# A helical minibinder on a ferredoxin domain: which side chains suit the surface?

The target is a (2Fe-2S) ferredoxin domain-containing protein from Bacteroidota. The binder is a 70-residue helical minibinder. All structures and outcomes here are calculated, and no binding has been measured.

Target sequence: MNIKVCVGSSCHLKGSYDVIEVFKEILKKYDVEDLVDLQASFCLGFCSQGVTVKADDLDEPTVKQIGKDELFIHNVNKDNAEELFAKEIYPLLNLK

Starting binder sequence: SEIIERAKGQMKILLDMVGKQSKEELEDMFDAILDEELEEAKAQGMEEEVKAEFAGMKEEFEEKLDEAYS

In the starting model, the binder's helix 1 lies along target residues V7, L13, Y17 and I20. Binder I13 sits against V7, Y17 and I20, while D16 forms a salt bridge with target K24 despite the like charge of nearby E21. A loop carrying K20 and Q21 reaches the target strand at D37 to A40. Helix 2 covers A40, S41 and F42 with M29, A32 and I33.

Each candidate below is built on the parent sequence, meaning the best design so far. Mutations carry forward only when a candidate outperforms its parent.

## M17Q

Binder M17, on helix 1, packs against target I20, Q39 and A40. The mutation keeps a long, unbranched side chain but swaps a greasy end for a polar amide.

The candidate underperforms in silico, and the parent sequence stands. The model gives no reliable placement for the new side chain, so its contacts cannot be read. A likely reason is that the amide pays a cost for leaving water beside I20 and A40.

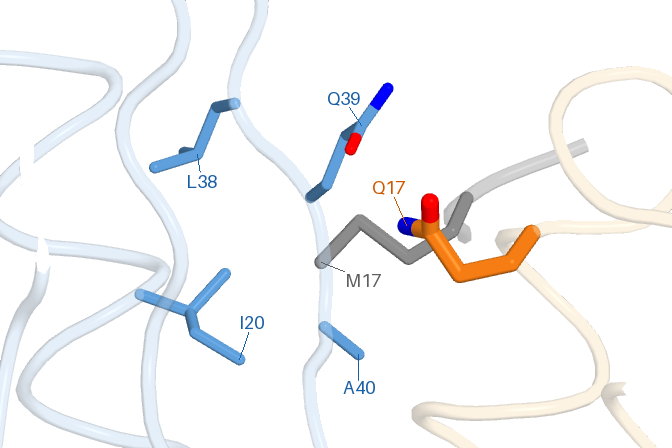
Close-up of M17Q with target residues I20, L38, Q39 and A40; the old side chain is gray, the new one orange and the target blue. These views use one predicted model apiece and draw its polar contacts as dashes; the text goes by what most predictions agree on, which may be fewer bonds.

## Q21N, M29K and E37L

Three mutations arrive together. Loop residue Q21 packs on target Q39 and A40, and its side chain hydrogen-bonds to the backbone of A40. M29, on helix 2, covers A40, S41 and F42. E37, further along that helix, only grazes S9. The new residues are a shorter amide, a positive charge and a greasy leucine.

The calculation disfavors the set, so the parent is kept. No trustworthy interface emerges. Placing a lysine charge where methionine covered F42 may contribute, but the three effects cannot be separated.

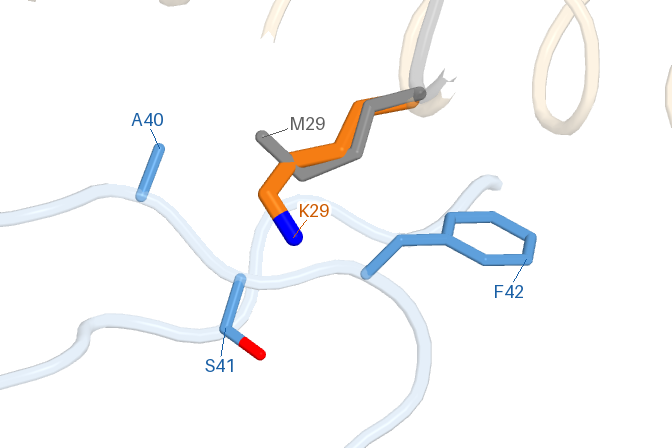
Close-up of M29K with target residues A40, S41 and F42.

## Q21L

Here Q21 changes alone. Leucine is similar in bulk to glutamine but cannot hydrogen-bond through its side chain, so the link to the backbone of target A40 must go.

Predicted binding is reduced, and Q21 remains in the parent. The new side chain has no dependable position in the model. The lost hydrogen bond, with no clear packing to replace it, is a plausible cause.

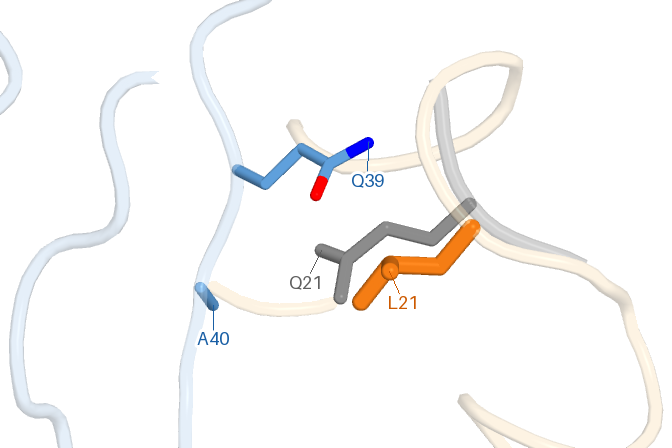
Close-up of Q21L, laid onto the earlier design's pose, with target residues Q39 and A40.

## M29Y and E36Q

Both mutations are on helix 2. M29 packs on target A40, S41 and F42, and E36 packs on S9 and hydrogen-bonds to it. Tyrosine brings a larger, stiffer aromatic ring to position 29; glutamine removes the negative charge at position 36 while staying polar.

This pair is predicted to be deleterious, leaving the parent unchanged. The model does not commit to a pose. Tyrosine may be too bulky for the space methionine filled, though the change at E36 could equally matter.

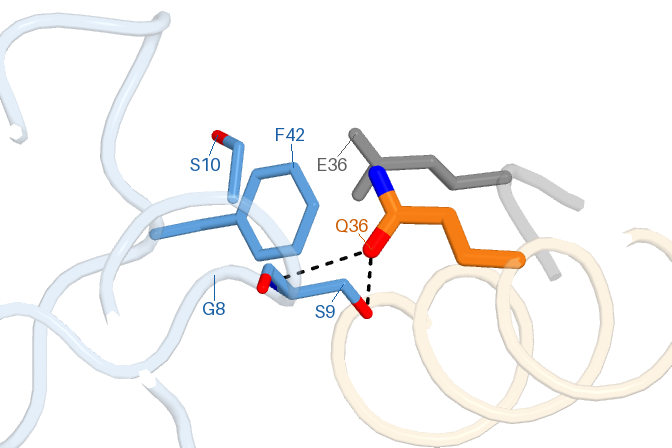
Close-up of E36Q with target residues G8, S9, S10 and F42.

## K20Y and I33M

Loop residue K20 forms a salt bridge with target D37, and its backbone hydrogen-bonds to Q39. I33, on helix 2, packs on F42. Tyrosine gives up the positive charge for an aromatic ring, while methionine exchanges a branched side chain for a longer, flexible one.

The candidate outperforms its parent in silico, and both mutations carry forward. Y20 now packs on target K24 and L38, and M33 reaches V7 as well as F42. Elsewhere, K12 and D16 gain contact with Y17, and I13 trades I20 for L13. Q10 loses its hydrogen bond to the backbone of V7. The tyrosine's broad surface may outweigh the lost salt bridge, but the pair was not separated.

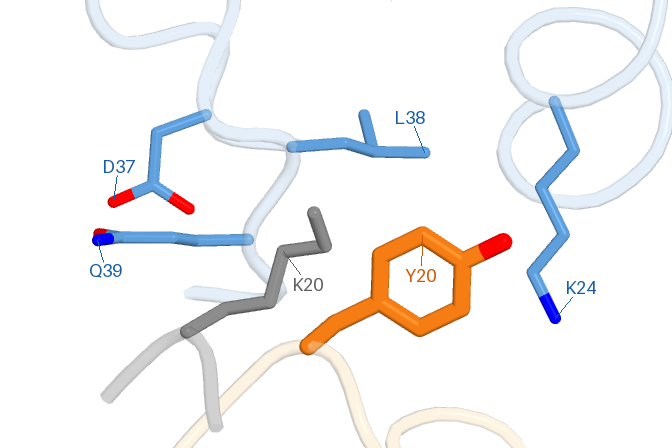
Close-up of K20Y with target residues K24, D37, L38 and Q39.

## Q10K, M17E and E37D

In the new parent, Q10 on helix 1 packs on target L13. M17 still covers I20, Q39 and A40, and E37 still sits at the margin near S9. The mutations put a positive charge at 10 and a negative one at 17, and shorten the acid at 37.

Predicted binding is greatly reduced, and the parent is retained. No contacts can be assigned with confidence. Burying a glutamate charge against I20 is a reasonable suspect, with the lysine near L13 a second; the combination hides their shares.

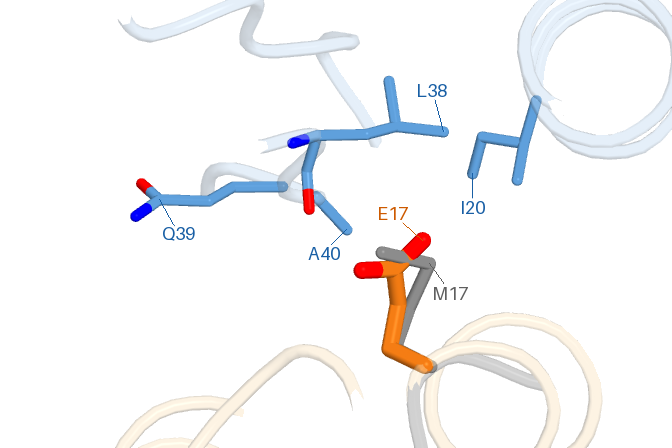
Close-up of M17E, laid onto the earlier design's pose, with target residues I20, L38, Q39 and A40.

## Y20W and E37K

Y20, now part of the parent, packs on target K24 and L38. Tryptophan keeps the aromatic character but is larger. At the edge of the interface, E37K reverses a charge near S9.

The calculation strongly disfavors this candidate, and Y20 and E37 stay. The interface is not resolved well enough to show where either new side chain goes. Tryptophan's extra size may not fit, but the charge reversal is an untested alternative.

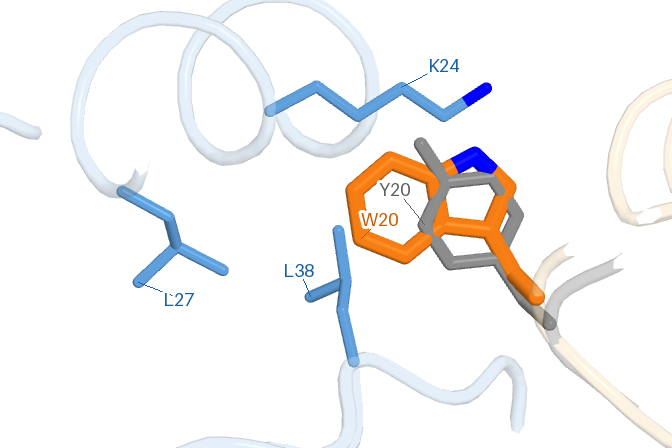
Close-up of Y20W with target residues K24, L27 and L38.

## Q21M

Position 21 changes alone again, now beside Y20. Q21 packs on target Q39 and A40 and hydrogen-bonds to the backbone of A40. Methionine offers a flexible, greasy chain of similar length but no equivalent hydrogen bond.

The mutation is predicted to be strongly deleterious in this parent, which therefore keeps Q21. The modelled side chain cannot be located with confidence. As with leucine, the missing hydrogen bond is the simplest explanation.

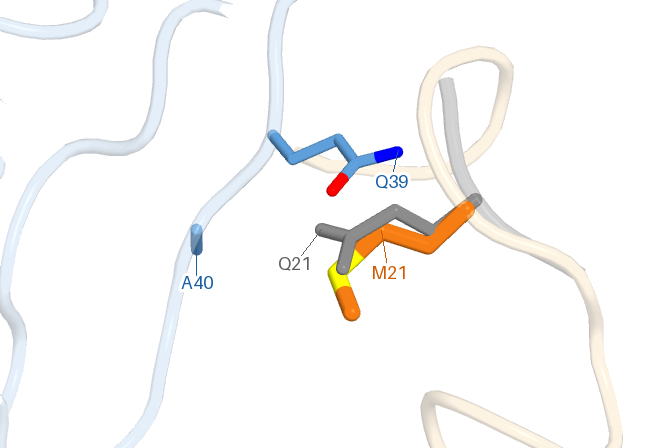
Close-up of Q21M, laid onto the earlier design's pose, with target residues Q39 and A40.

## Q10M

Q10 packs on target L13 from helix 1. Methionine is about as long but replaces the polar amide with a greasy end.

This single mutation is favored by the calculation and joins the parent. M10 packs on V7, G8 and L13, a wider contact than before. Around it, M33 shifts from V7 to S9, E37 begins to pack on S9, and E36 leaves F42. Greasy surface matched to V7 and L13 probably explains the gain.

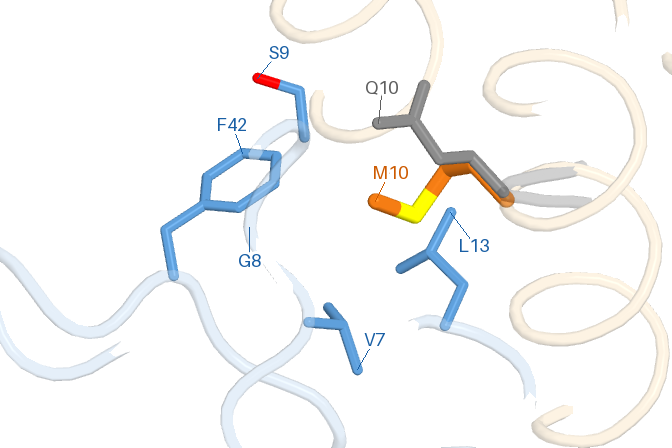
Close-up of Q10M with target residues V7, G8, S9, L13 and F42.

## R6H and Q21M

R6, near the start of helix 1, packs on target S9, and its side chain hydrogen-bonds to the S9 backbone. Histidine is shorter. Q21M returns in the M10 background, where Q21 packs on Q39 and bonds to the backbone of A40.

The candidate underperforms by a large margin, so neither mutation is adopted. H6 merely brushes S10, while M21 packs on V7 and A40 rather than Q39. E37 also loses S9. Histidine's shorter reach may cost the arginine's contacts, but M21's altered position clouds the cause.

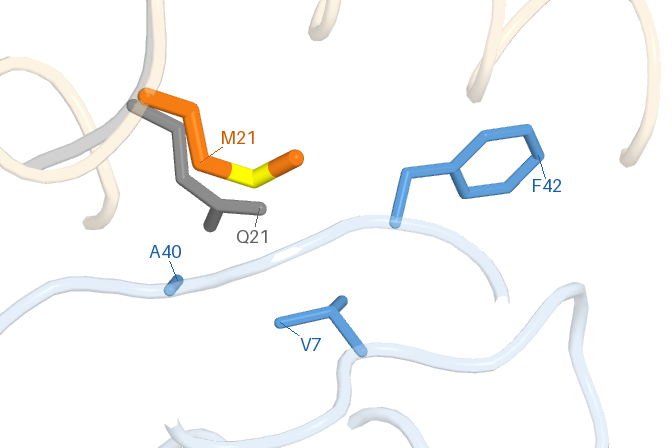
Close-up of Q21M, with the old binder laid onto the new pose, and target residues V7, A40 and F42.

## Q21M, M33S and V50A

Q21M now comes with two other mutations. M33 packs on target S9 from helix 2, and serine would be much smaller and polar. V50, on helix 3, has no steady target contact, and alanine trims it further.

Here the set is predicted to be beneficial, and all three mutations enter the parent. M21 packs on Q39 and A40, while S33 hardly meets F42. M17 gains L38 but loses A40, and M10 keeps V7 but loses L13. Removing bulk at 33 may let the binder settle differently, making room for M21; the contacts do not prove it, and V50A's share is unknown.

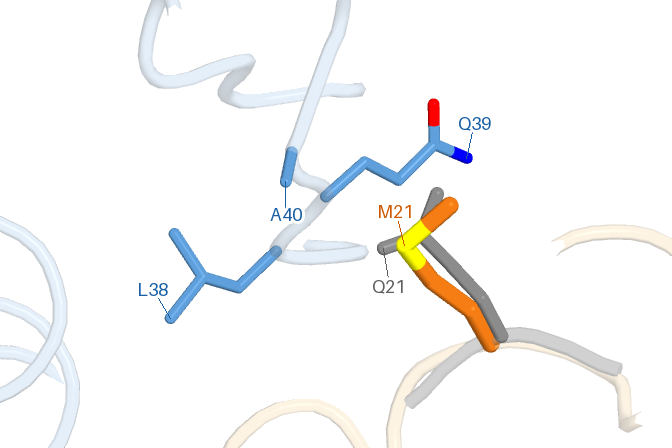
Close-up of Q21M with target residues L38, Q39 and A40.

## R6N, M17L and A32V

In this parent, R6 packs on target S10, M17 on I20, L38 and Q39, and A32 on F42. Asparagine is shorter and uncharged, leucine stays greasy but is branched, and valine adds bulk to helix 2.

Predicted binding falls sharply, and the parent persists. The model offers no firm view of the altered interface. Any of the three could be responsible: lost reach at 6, changed shape at 17 or crowding at 32.

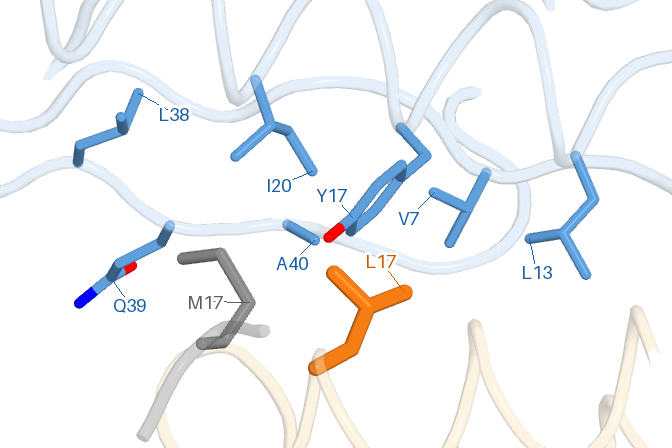
Close-up of M17L with target residues V7, L13, Y17, I20, L38, Q39 and A40.

## M10R and M29I

M10 packs on target V7, and M29 on A40, S41 and F42. Arginine adds length and charge at 10; isoleucine is greasy but shorter and branched at 29.

The pair is strongly disfavored by the calculation and is not kept. R10 does hydrogen-bond to the backbones of V7 and G8 and packs on V7 and F42, yet I29 only skims V7, A40 and F42. S33 and E36 gain F42, while K12 loses Y17 and I13 loses V7. The new hydrogen bonds apparently do not repay the lost packing.

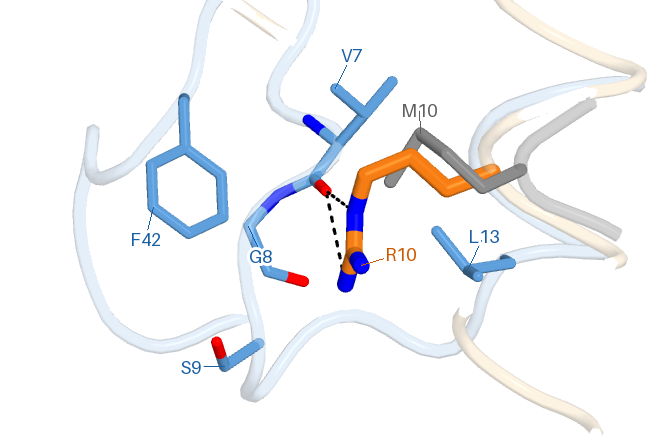
Close-up of M10R with target residues V7, G8, S9, L13 and F42.

## K12M and D16Y

K12 packs on target Y17. D16 also touches Y17, forms a salt bridge with K24, and makes a hydrogen bond to K24 through its own backbone, all with E21's like charge nearby. The mutations remove both binder charges and add a greasy chain and an aromatic ring.

This candidate is predicted to be far worse, so K12 and D16 remain. No dependable contacts replace the old ones. Loss of the D16–K24 salt bridge is a likely contributor, although K12M changes too.

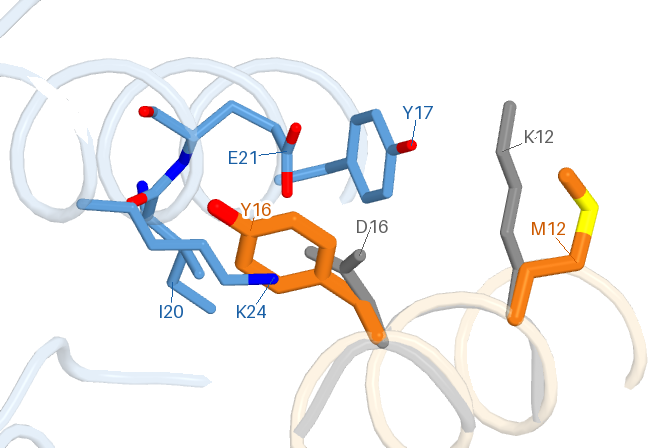
Close-up of D16Y and K12M, laid onto the earlier design's pose, with target residues Y17, I20, E21 and K24.

## G9I, M10N and M17T

All three sit on helix 1. G9 comes close to target L13 without real packing, M10 packs on V7, and M17 on I20, L38 and Q39. The mutations add bulk at 9 and put shorter, polar side chains at 10 and 17.

In silico, the candidate falls far behind its parent, which carries on. Its interface cannot be read reliably. Two methionine contacts give way to small polar groups, which probably hurts, but bulk at G9 may hurt too.

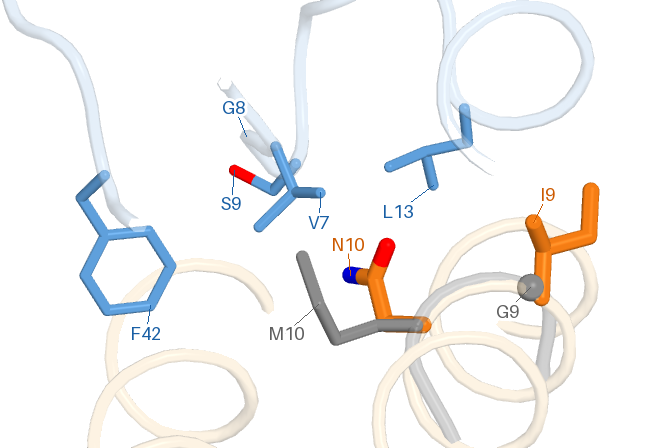
Close-up of M10N and G9I, laid onto the earlier design's pose, with target residues V7, G8, S9, L13 and F42.

## M17I

M17 changes alone, from its packing on target I20, L38 and Q39. Isoleucine is just as greasy, but shorter in reach and branched close to the backbone.

The mutation is predicted to be strongly deleterious, and M17 is kept. Once more, the new side chain has no trustworthy position. Since greasiness is preserved, the difference probably lies in shape and reach.

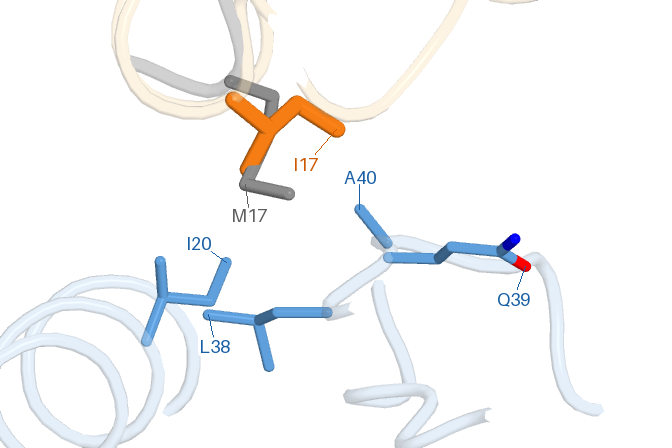
Close-up of M17I, laid onto the earlier design's pose, with target residues I20, L38, Q39 and A40.

## The best design

The best design is the parent that emerged from Q21M, M33S and V50A. Relative to the start it carries Q10M, K20Y, Q21M, I33S and V50A, and its predicted binding is greatly improved.

Final binder sequence: SEIIERAKGMMKILLDMVGYMSKEELEDMFDASLDEELEEAKAQGMEEEAKAEFAGMKEEFEEKLDEAYS

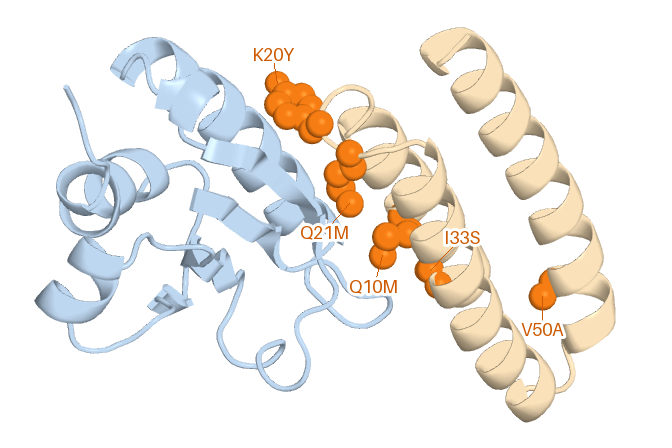
The whole final complex, with the target pale blue, the binder pale orange and the side chains that differ from the start shown as orange spheres.

## What this target wants from a binder

The predictions favor a greasy, flexible ridge on helix 1. Position 17 is the clearest case: methionine meets I20, L38 and Q39, and both glutamine and isoleucine fail there as single changes. Position 10 favors methionine against V7; polar or charged replacements appear only in losing candidates, always with other mutations. I13, never varied, supports the same patch around V7, L13 and Y17. Keeping D16 beside K24 looks prudent, though its only replacement came paired with K12M.

In the loop, an aromatic residue at 20 suits K24 and L38, with tyrosine the best seen; tryptophan's failure is confounded by E37K. Position 21 depends on context. Glutamine's hydrogen bond to A40 serves the early parents, whereas methionine succeeds only alongside M33S and V50A.

On helix 2, the predictions favor methionine at 29 over A40, S41 and F42, and a small alanine at 32 near F42, although every alternative was tested in combination. Position 33 tolerates serine in the best design, so it need not be large.

What to avoid, then, is polarity or charge against I20 and V7, branched substitutes for M17, and judging a loop mutation apart from its neighbors.